The target was the RNA-binding protein Hfq from an unclassified Hydrogenobaculum.

Target sequence: MTENLQDKILEDAKEKGIEVVIYLTRGNRIVGKVLDQDKYTVLLKSESGTNLIYKHAISTVVIEEASEN

Starting nanobody, numbered sequentially along the chain: DVQLVESGGGSVQAGGSLRLSCAASGRTSGIILMAWFRQAPGKEREFVVAIDWKDGTPSYADSVKGRFTISVDNAKDTVYLQMNSLKPEDTAVYYCAAVVADRERNKLLLYWGLGTQVTVSS

Structure prediction before any mutation:
Amino acid sequence: MTENLQDKILEDAKEKGIEVVIYLTRGNRIVGKVLDQDKYTVLLKSESGTNLIYKHAISTVVIEEASEN
Amino acid sequence: DVQLVESGGGSVQAGGSLRLSCAASGRTSGIILMAWFRQAPGKEREFVVAIDWKDGTPSYADSVKGRFTISVDNAKDTVYLQMNSLKPEDTAVYYCAAVVADRERNKLLLYWGLGTQVTVSS
Repeated sequence: MTENLQDKILEDAKEKGIEVVIYLTRGNRIVGKVLDQDKYTVLLKSESGTNLIYKHAISTVVIEEASEN
Repeated sequence: DVQLVESGGGSVQAGGSLRLSCAASGRTSGIILMAWFRQAPGKEREFVVAIDWKDGTPSYADSVKGRFTISVDNAKDTVYLQMNSLKPEDTAVYYCAAVVADRERNKLLLYWGLGTQVTVSS
């Protein structure tokens, strides 16, 4: 259930070519574009390089509230 | 910017049905996902259902599976929530939400509607 929403958001972000902000369970913040994903991992291109992130290590995918109601 | 307007709320007896609509307007081309949340008095807002804007695949909260059905009409930029077999515990303000991939801001943004009241009496 939870991985379905995460997977969809990541796939759509990849297709739209926008950056995502991901927090890992240890609190690390990673910003980058989704290059690809599979059932267990996401491949993220950041300024510092390419990261293979295991989905079980993701705490948060940031979706910022729009400023004006 | 995206605006969301909910409609279809009201009062019904337990076991009844309601159909909610959420119409999106504005810069809707970036919408990637639409969702319904609800908030009962004295409780935190809770997830009900989401639908992928492109392929129509839904994800339901366990508490509504089998009773609620979400659908999308991309031509009208509208999502619908068919709520069947309603229970008093479904009483809440239902909020529509949209996740937008905003290319100008290079980020995911969340927009909320103002909510529509659903009341289920026993």

No measurement entered this work: all structures and effects on binding were predicted.

The first step changed N to R at position 106 and K to L at position 107, both in the binder's CDR3, and was predicted to impair binding. N106 had formed hydrogen bonds with target E19, including its backbone, and K107 a salt bridge with target E64. The variant could not be placed reliably, so loss of these polar contacts was only a plausible cause. The starting nanobody remained the working design.

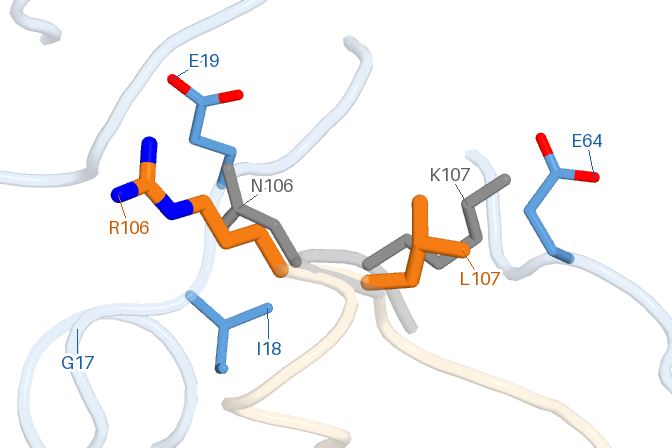
N to R at position 106 and K to L at position 107, with old side chains gray, new ones orange, and target G17, I18, E19 and E64 blue. These views use one predicted model apiece and draw its polar contacts as dashes; only those that persist from model to model count as bonds in the text.

Changing G to Q at position 30 in CDR1 and D to V at position 52 in CDR2 was expected to give a stronger binder. D52 had sat near the like charge of target D12, whereas V52 rested against target K8; Q30 only grazed target K16. Binder D55 gained a salt bridge with target K8, and binder I32 and A50 reached target I9 and L5, respectively, although I32 lost its packing against target K16 and binder T57 against target K8. Relief of charge repulsion was a likely explanation, but neither substitution was tested alone. Both were kept.

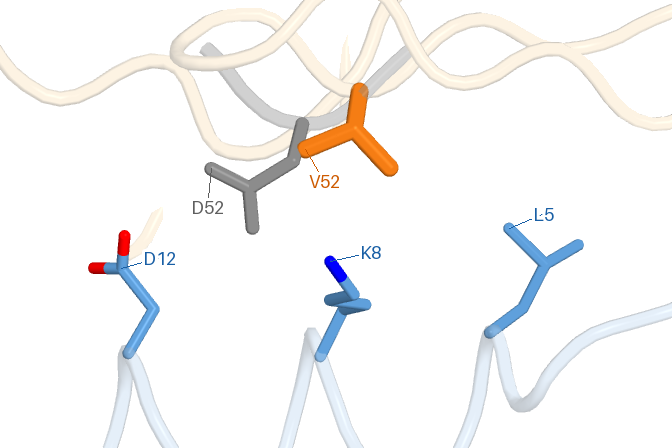
D to V at position 52, beside target L5, K8 and D12.

In CDR3, R to E at position 103 together with N to K at position 106 was predicted to impair binding and was discarded. E103 still lay against target K16 but lost the arginine's contact with target I18, while K106 gave up the hydrogen bond to the backbone of target E19. Either loss may have outweighed a new contact between binder L33 and target L5.

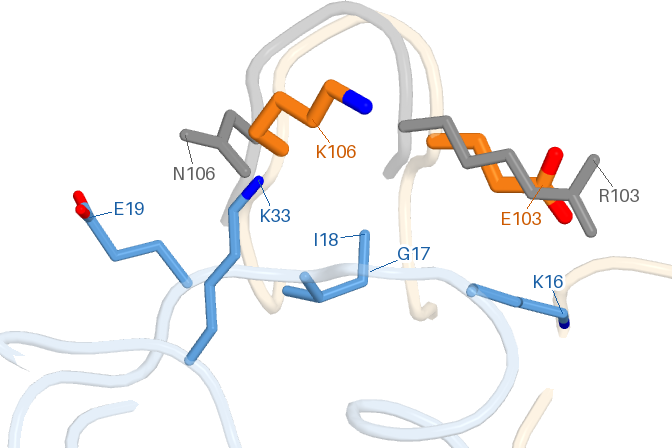
R to E at position 103 and N to K at position 106, with target K16 to E19 and K33.

The single substitution of L to R at position 110 in CDR3 was predicted to improve binding. Both residues made backbone hydrogen bonds with target E64 and A66, but where leucine had merely leaned on target E65, arginine formed a salt bridge. The gain probably came from adding a complementary charge to an intact backbone pairing. R110 entered the working design.

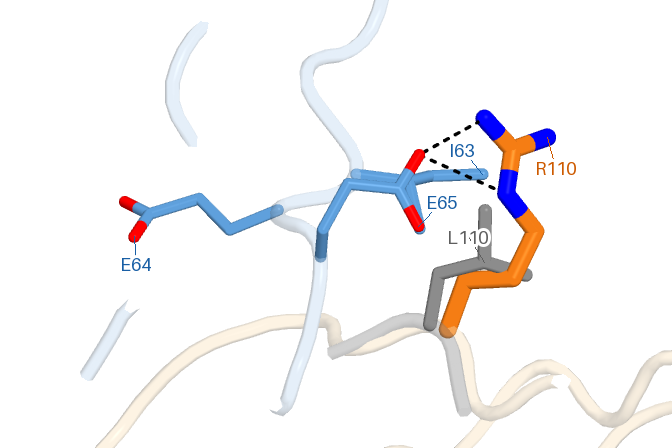
L to R at position 110, beside target I63, E64 and E65.

A variant with N to G at position 106 and R to L at position 110 was expected to be a much weaker binder and was set aside. Leucine forfeited the salt bridge with target E65, and glycine, lacking a side chain, lost the hydrogen bond and packing at target E19. Leucine was already known to be less favored at 110, and the size of the drop suggested that glycine added a cost.

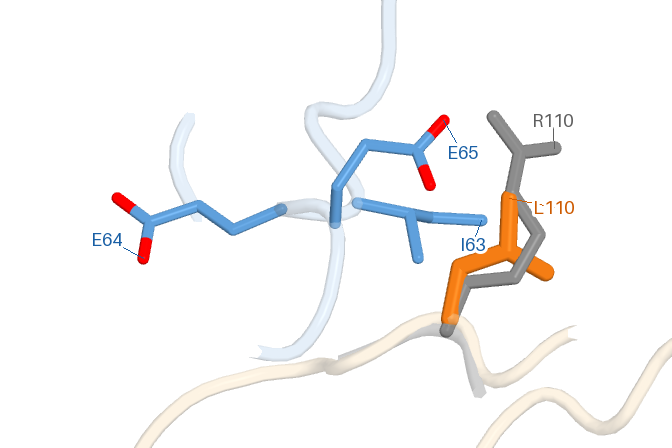
R to L at position 110, with target I63, E64 and E65.

The next step combined S to Y at position 29 in CDR1 with T to E at position 57 in CDR2, and was predicted to impair binding greatly. Residue 29 only brushed target K16 in either form, and E57 lost the threonine's faint contact with target E3. Elsewhere, binder D55 lost its salt bridge with target K8, and binder R103 its packing against target K16. An added negative charge near binder D55 and target E3 may have unsettled the loop, though the tyrosine could also have contributed. Neither was kept.

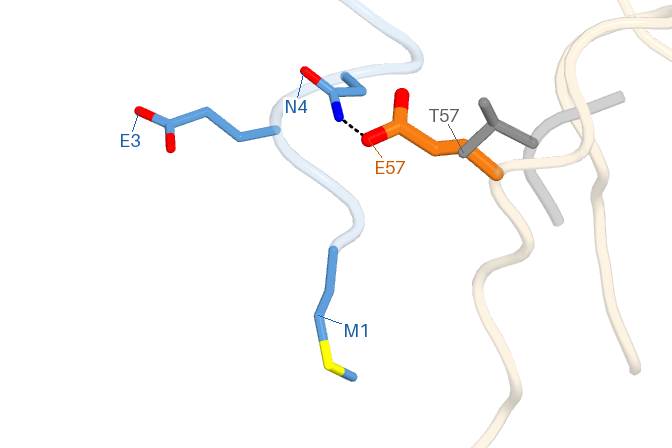
T to E at position 57, with target M1, E3 and N4.

On its own, T to V at position 57 was expected to give a weaker binder, so threonine stayed. Valine made no stable target contact, and binder R103 again lost its packing against target K16, although binder I32 gained contact with target K8 and binder L33 with target L5. Since valine resembles threonine in shape, the result hinted at a role for the hydroxyl, but no specific contact accounted for it.

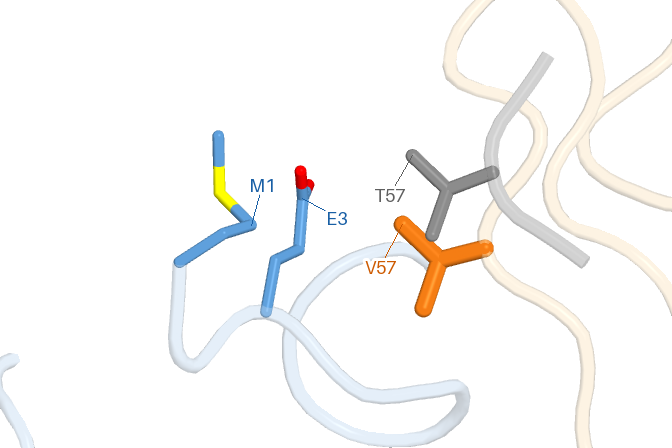
T to V at position 57, with target M1 and E3.

Changing A to Y at position 101 in CDR3 was predicted to impair binding severely and was rejected. Alanine had fitted against target K16 and I18. No dependable model of the variant complex emerged, but the aromatic ring was probably too large for that space.

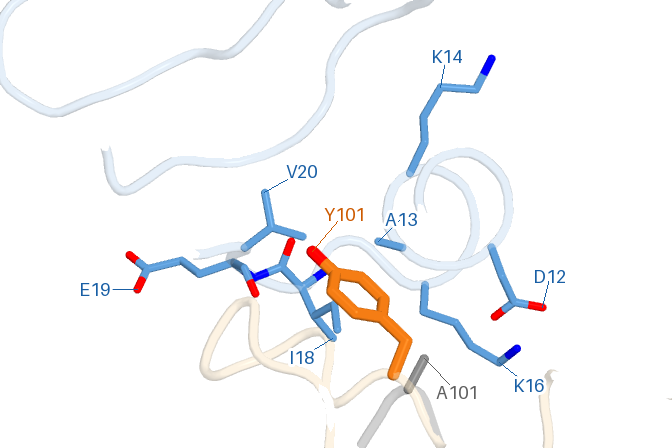
A to Y at position 101, overlaid on the earlier design's pose, among target residues including D12, K16 and I18.

With P to A at position 58 in CDR2 and L to S at position 108 in CDR3, the nanobody was expected to be a far weaker binder. P58 had scarcely reached target M1, whereas L108 had nestled against target I9, I18 and I63. Placing a small polar residue on this hydrophobic patch seemed the likelier cause, although the substitutions were not separated and the variant's binding geometry was uncertain. Both were dropped.

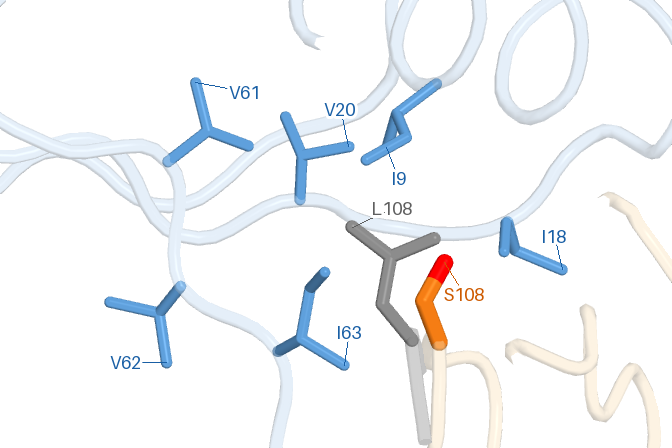
L to S at position 108, among target residues including I9, I18 and I63.

The pairing of V to D at position 52 with R to L at position 110 was predicted to impair binding sharply. It returned a negative charge to the vicinity of target D12 and removed the salt bridge with target E65; binder L108 also lost contact with target I9. This fitted the electrostatic reading of the earlier gains, and the working design retained V52 and R110.

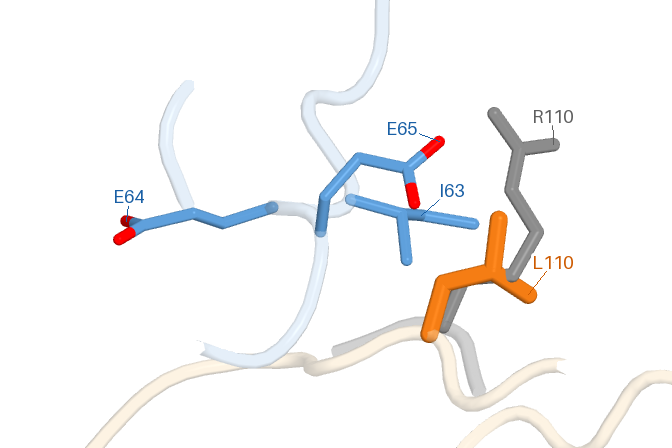
R to L at position 110, shown against target I63, E64 and E65.

A step changing only K to N at position 107 was expected to yield a much weaker binder. Lysine had both lain along target E64 and formed a salt bridge with it, while the shorter, neutral asparagine only skimmed target I18, E19 and E64. The position therefore appeared to need lysine's reach and positive charge, and K107 stayed.

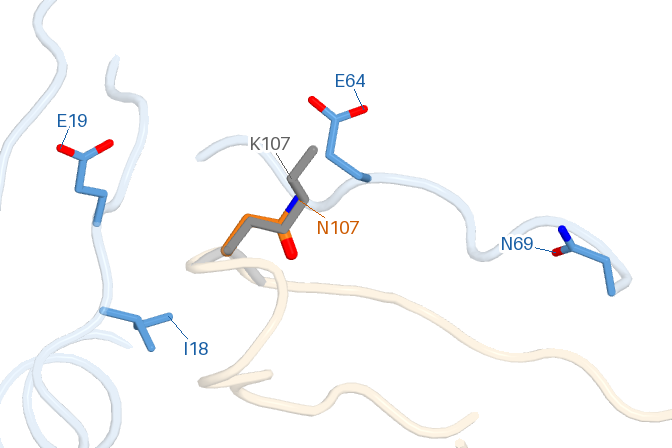
K to N at position 107, with target I18, E19, E64 and N69.

Together, L to A at position 108 and L to I at position 109 were predicted to impair binding greatly and were not adopted. A108 preserved the backbone hydrogen bond with target E64 but no longer reached target I9, I18 or I63, and residue 109 shifted its contact from target E64 to A66. Backbone pairing seemed insufficient without a hydrophobic side chain at 108, though the shift at 109 may have mattered too.

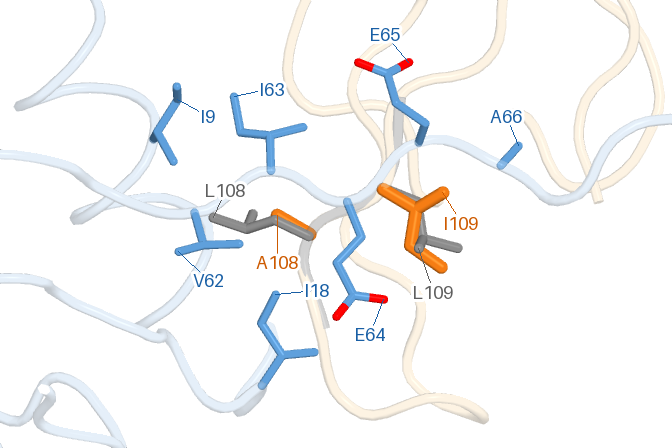
L to A at position 108 and L to I at position 109, with target I9, I18 and V62 to A66.

The variant carrying L to Y at position 109 and R to L at position 110 was expected to be a far weaker binder and was abandoned. It replaced one side chain that had rested on target E64 and another that had paired with the charge of target E65. Its placement on the target was unreliable, leaving the tyrosine's own effect unresolved.

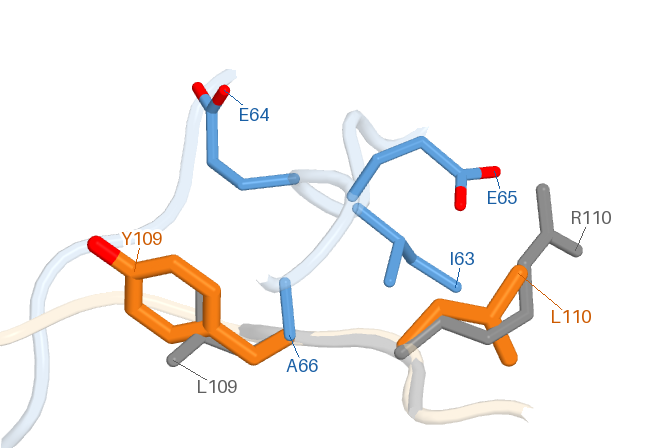
L to Y at position 109 and R to L at position 110, with target I63 to A66.

Changing A to V at position 101 was predicted to impair binding severely. Valine kept the contacts with target K16 and I18 and added one with target D12, so lost contacts did not explain the result. Taken with the tyrosine variant, it suggested a tight site where even modest extra bulk was unfavorable. Alanine was retained.

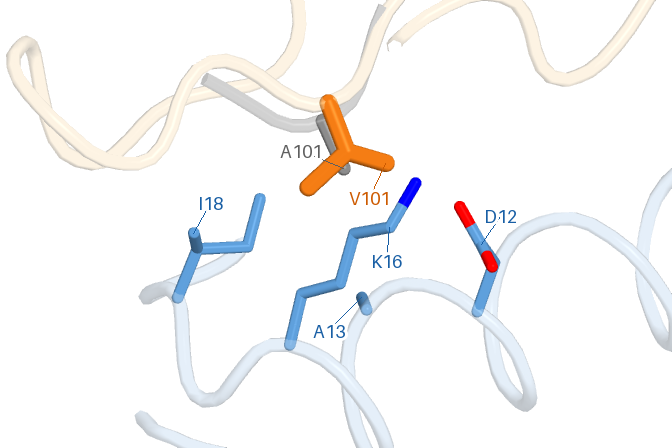
A to V at position 101, with target D12, A13, K16 and I18.

Combining P to N at position 58 with R to Q at position 103 was expected to produce a stronger binder. In the working design R103 had packed only against target K16; Q103 kept that contact, reached target I18 and formed a hydrogen bond with the backbone of target K16. Residue 58 traded a marginal contact with target M1 for one with target E3, and binder T57 regained its packing against target K8. Either the fit of the glutamine amide or a CDR2 freed from proline could have helped, and both substitutions were carried forward.

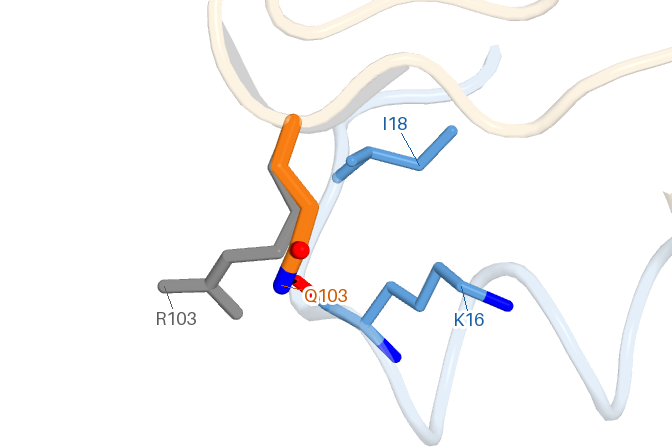
R to Q at position 103, beside target K16 and I18.

In that background, T to N at position 57 was predicted to impair binding and was not kept. Threonine had packed against target K8, whereas asparagine made only glancing contact with target N4 and K8. With valine also disfavored, the position seemed to prefer threonine's combination of a compact, branched shape and a hydroxyl.

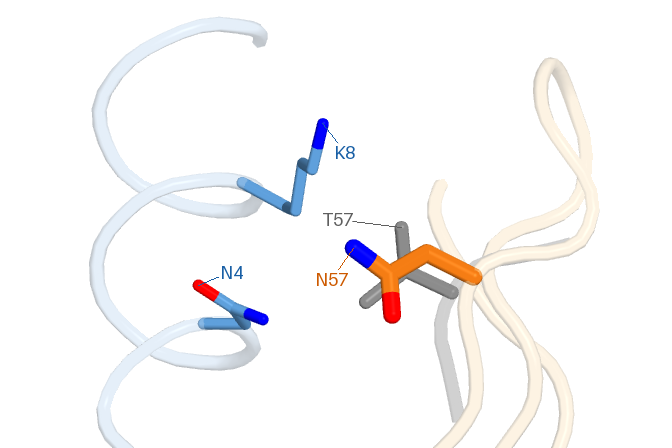
T to N at position 57, with target N4 and K8.

The best design overall carried G to Q at position 30, D to V at position 52, P to N at position 58, R to Q at position 103 and L to R at position 110. It was expected to be a far stronger binder than the starting nanobody, and its interface was modelled with moderate confidence.

Final sequence: DVQLVESGGGSVQAGGSLRLSCAASGRTSQIILMAWFRQAPGKEREFVVAIVWKDGTNSYADSVKGRFTISVDNAKDTVYLQMNSLKPEDTAVYYCAAVVADQERNKLLRYWGLGTQVTVSS

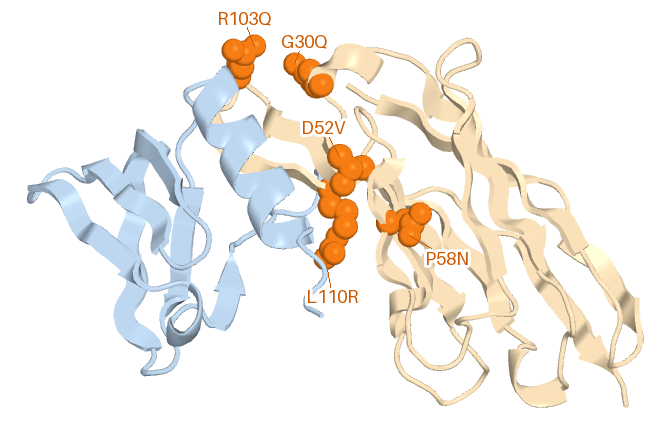
The whole final complex, with the target pale blue, the binder pale orange and side chains that differ from the start as orange spheres.

Against this target, the predictions favored a CDR3 whose backbone paired with target E64 and A66, with long positive side chains at binder positions 107 and 110 to meet target E64 and E65. They favored a small alanine at 101 and, on the evidence of paired substitutions, a large hydrophobic residue at 108 over target I9, I18 and I63, along with neutral amides at 103 and 106 directed at the backbone of target K16 and E19. In CDR2, the preferred arrangement placed an uncharged V52, an acidic D55 and a compact T57 around target K8. The predictions argued against a negative charge at 52 beside target D12, extra bulk at 101, a shortened side chain at 108, and loss of either CDR3 salt bridge.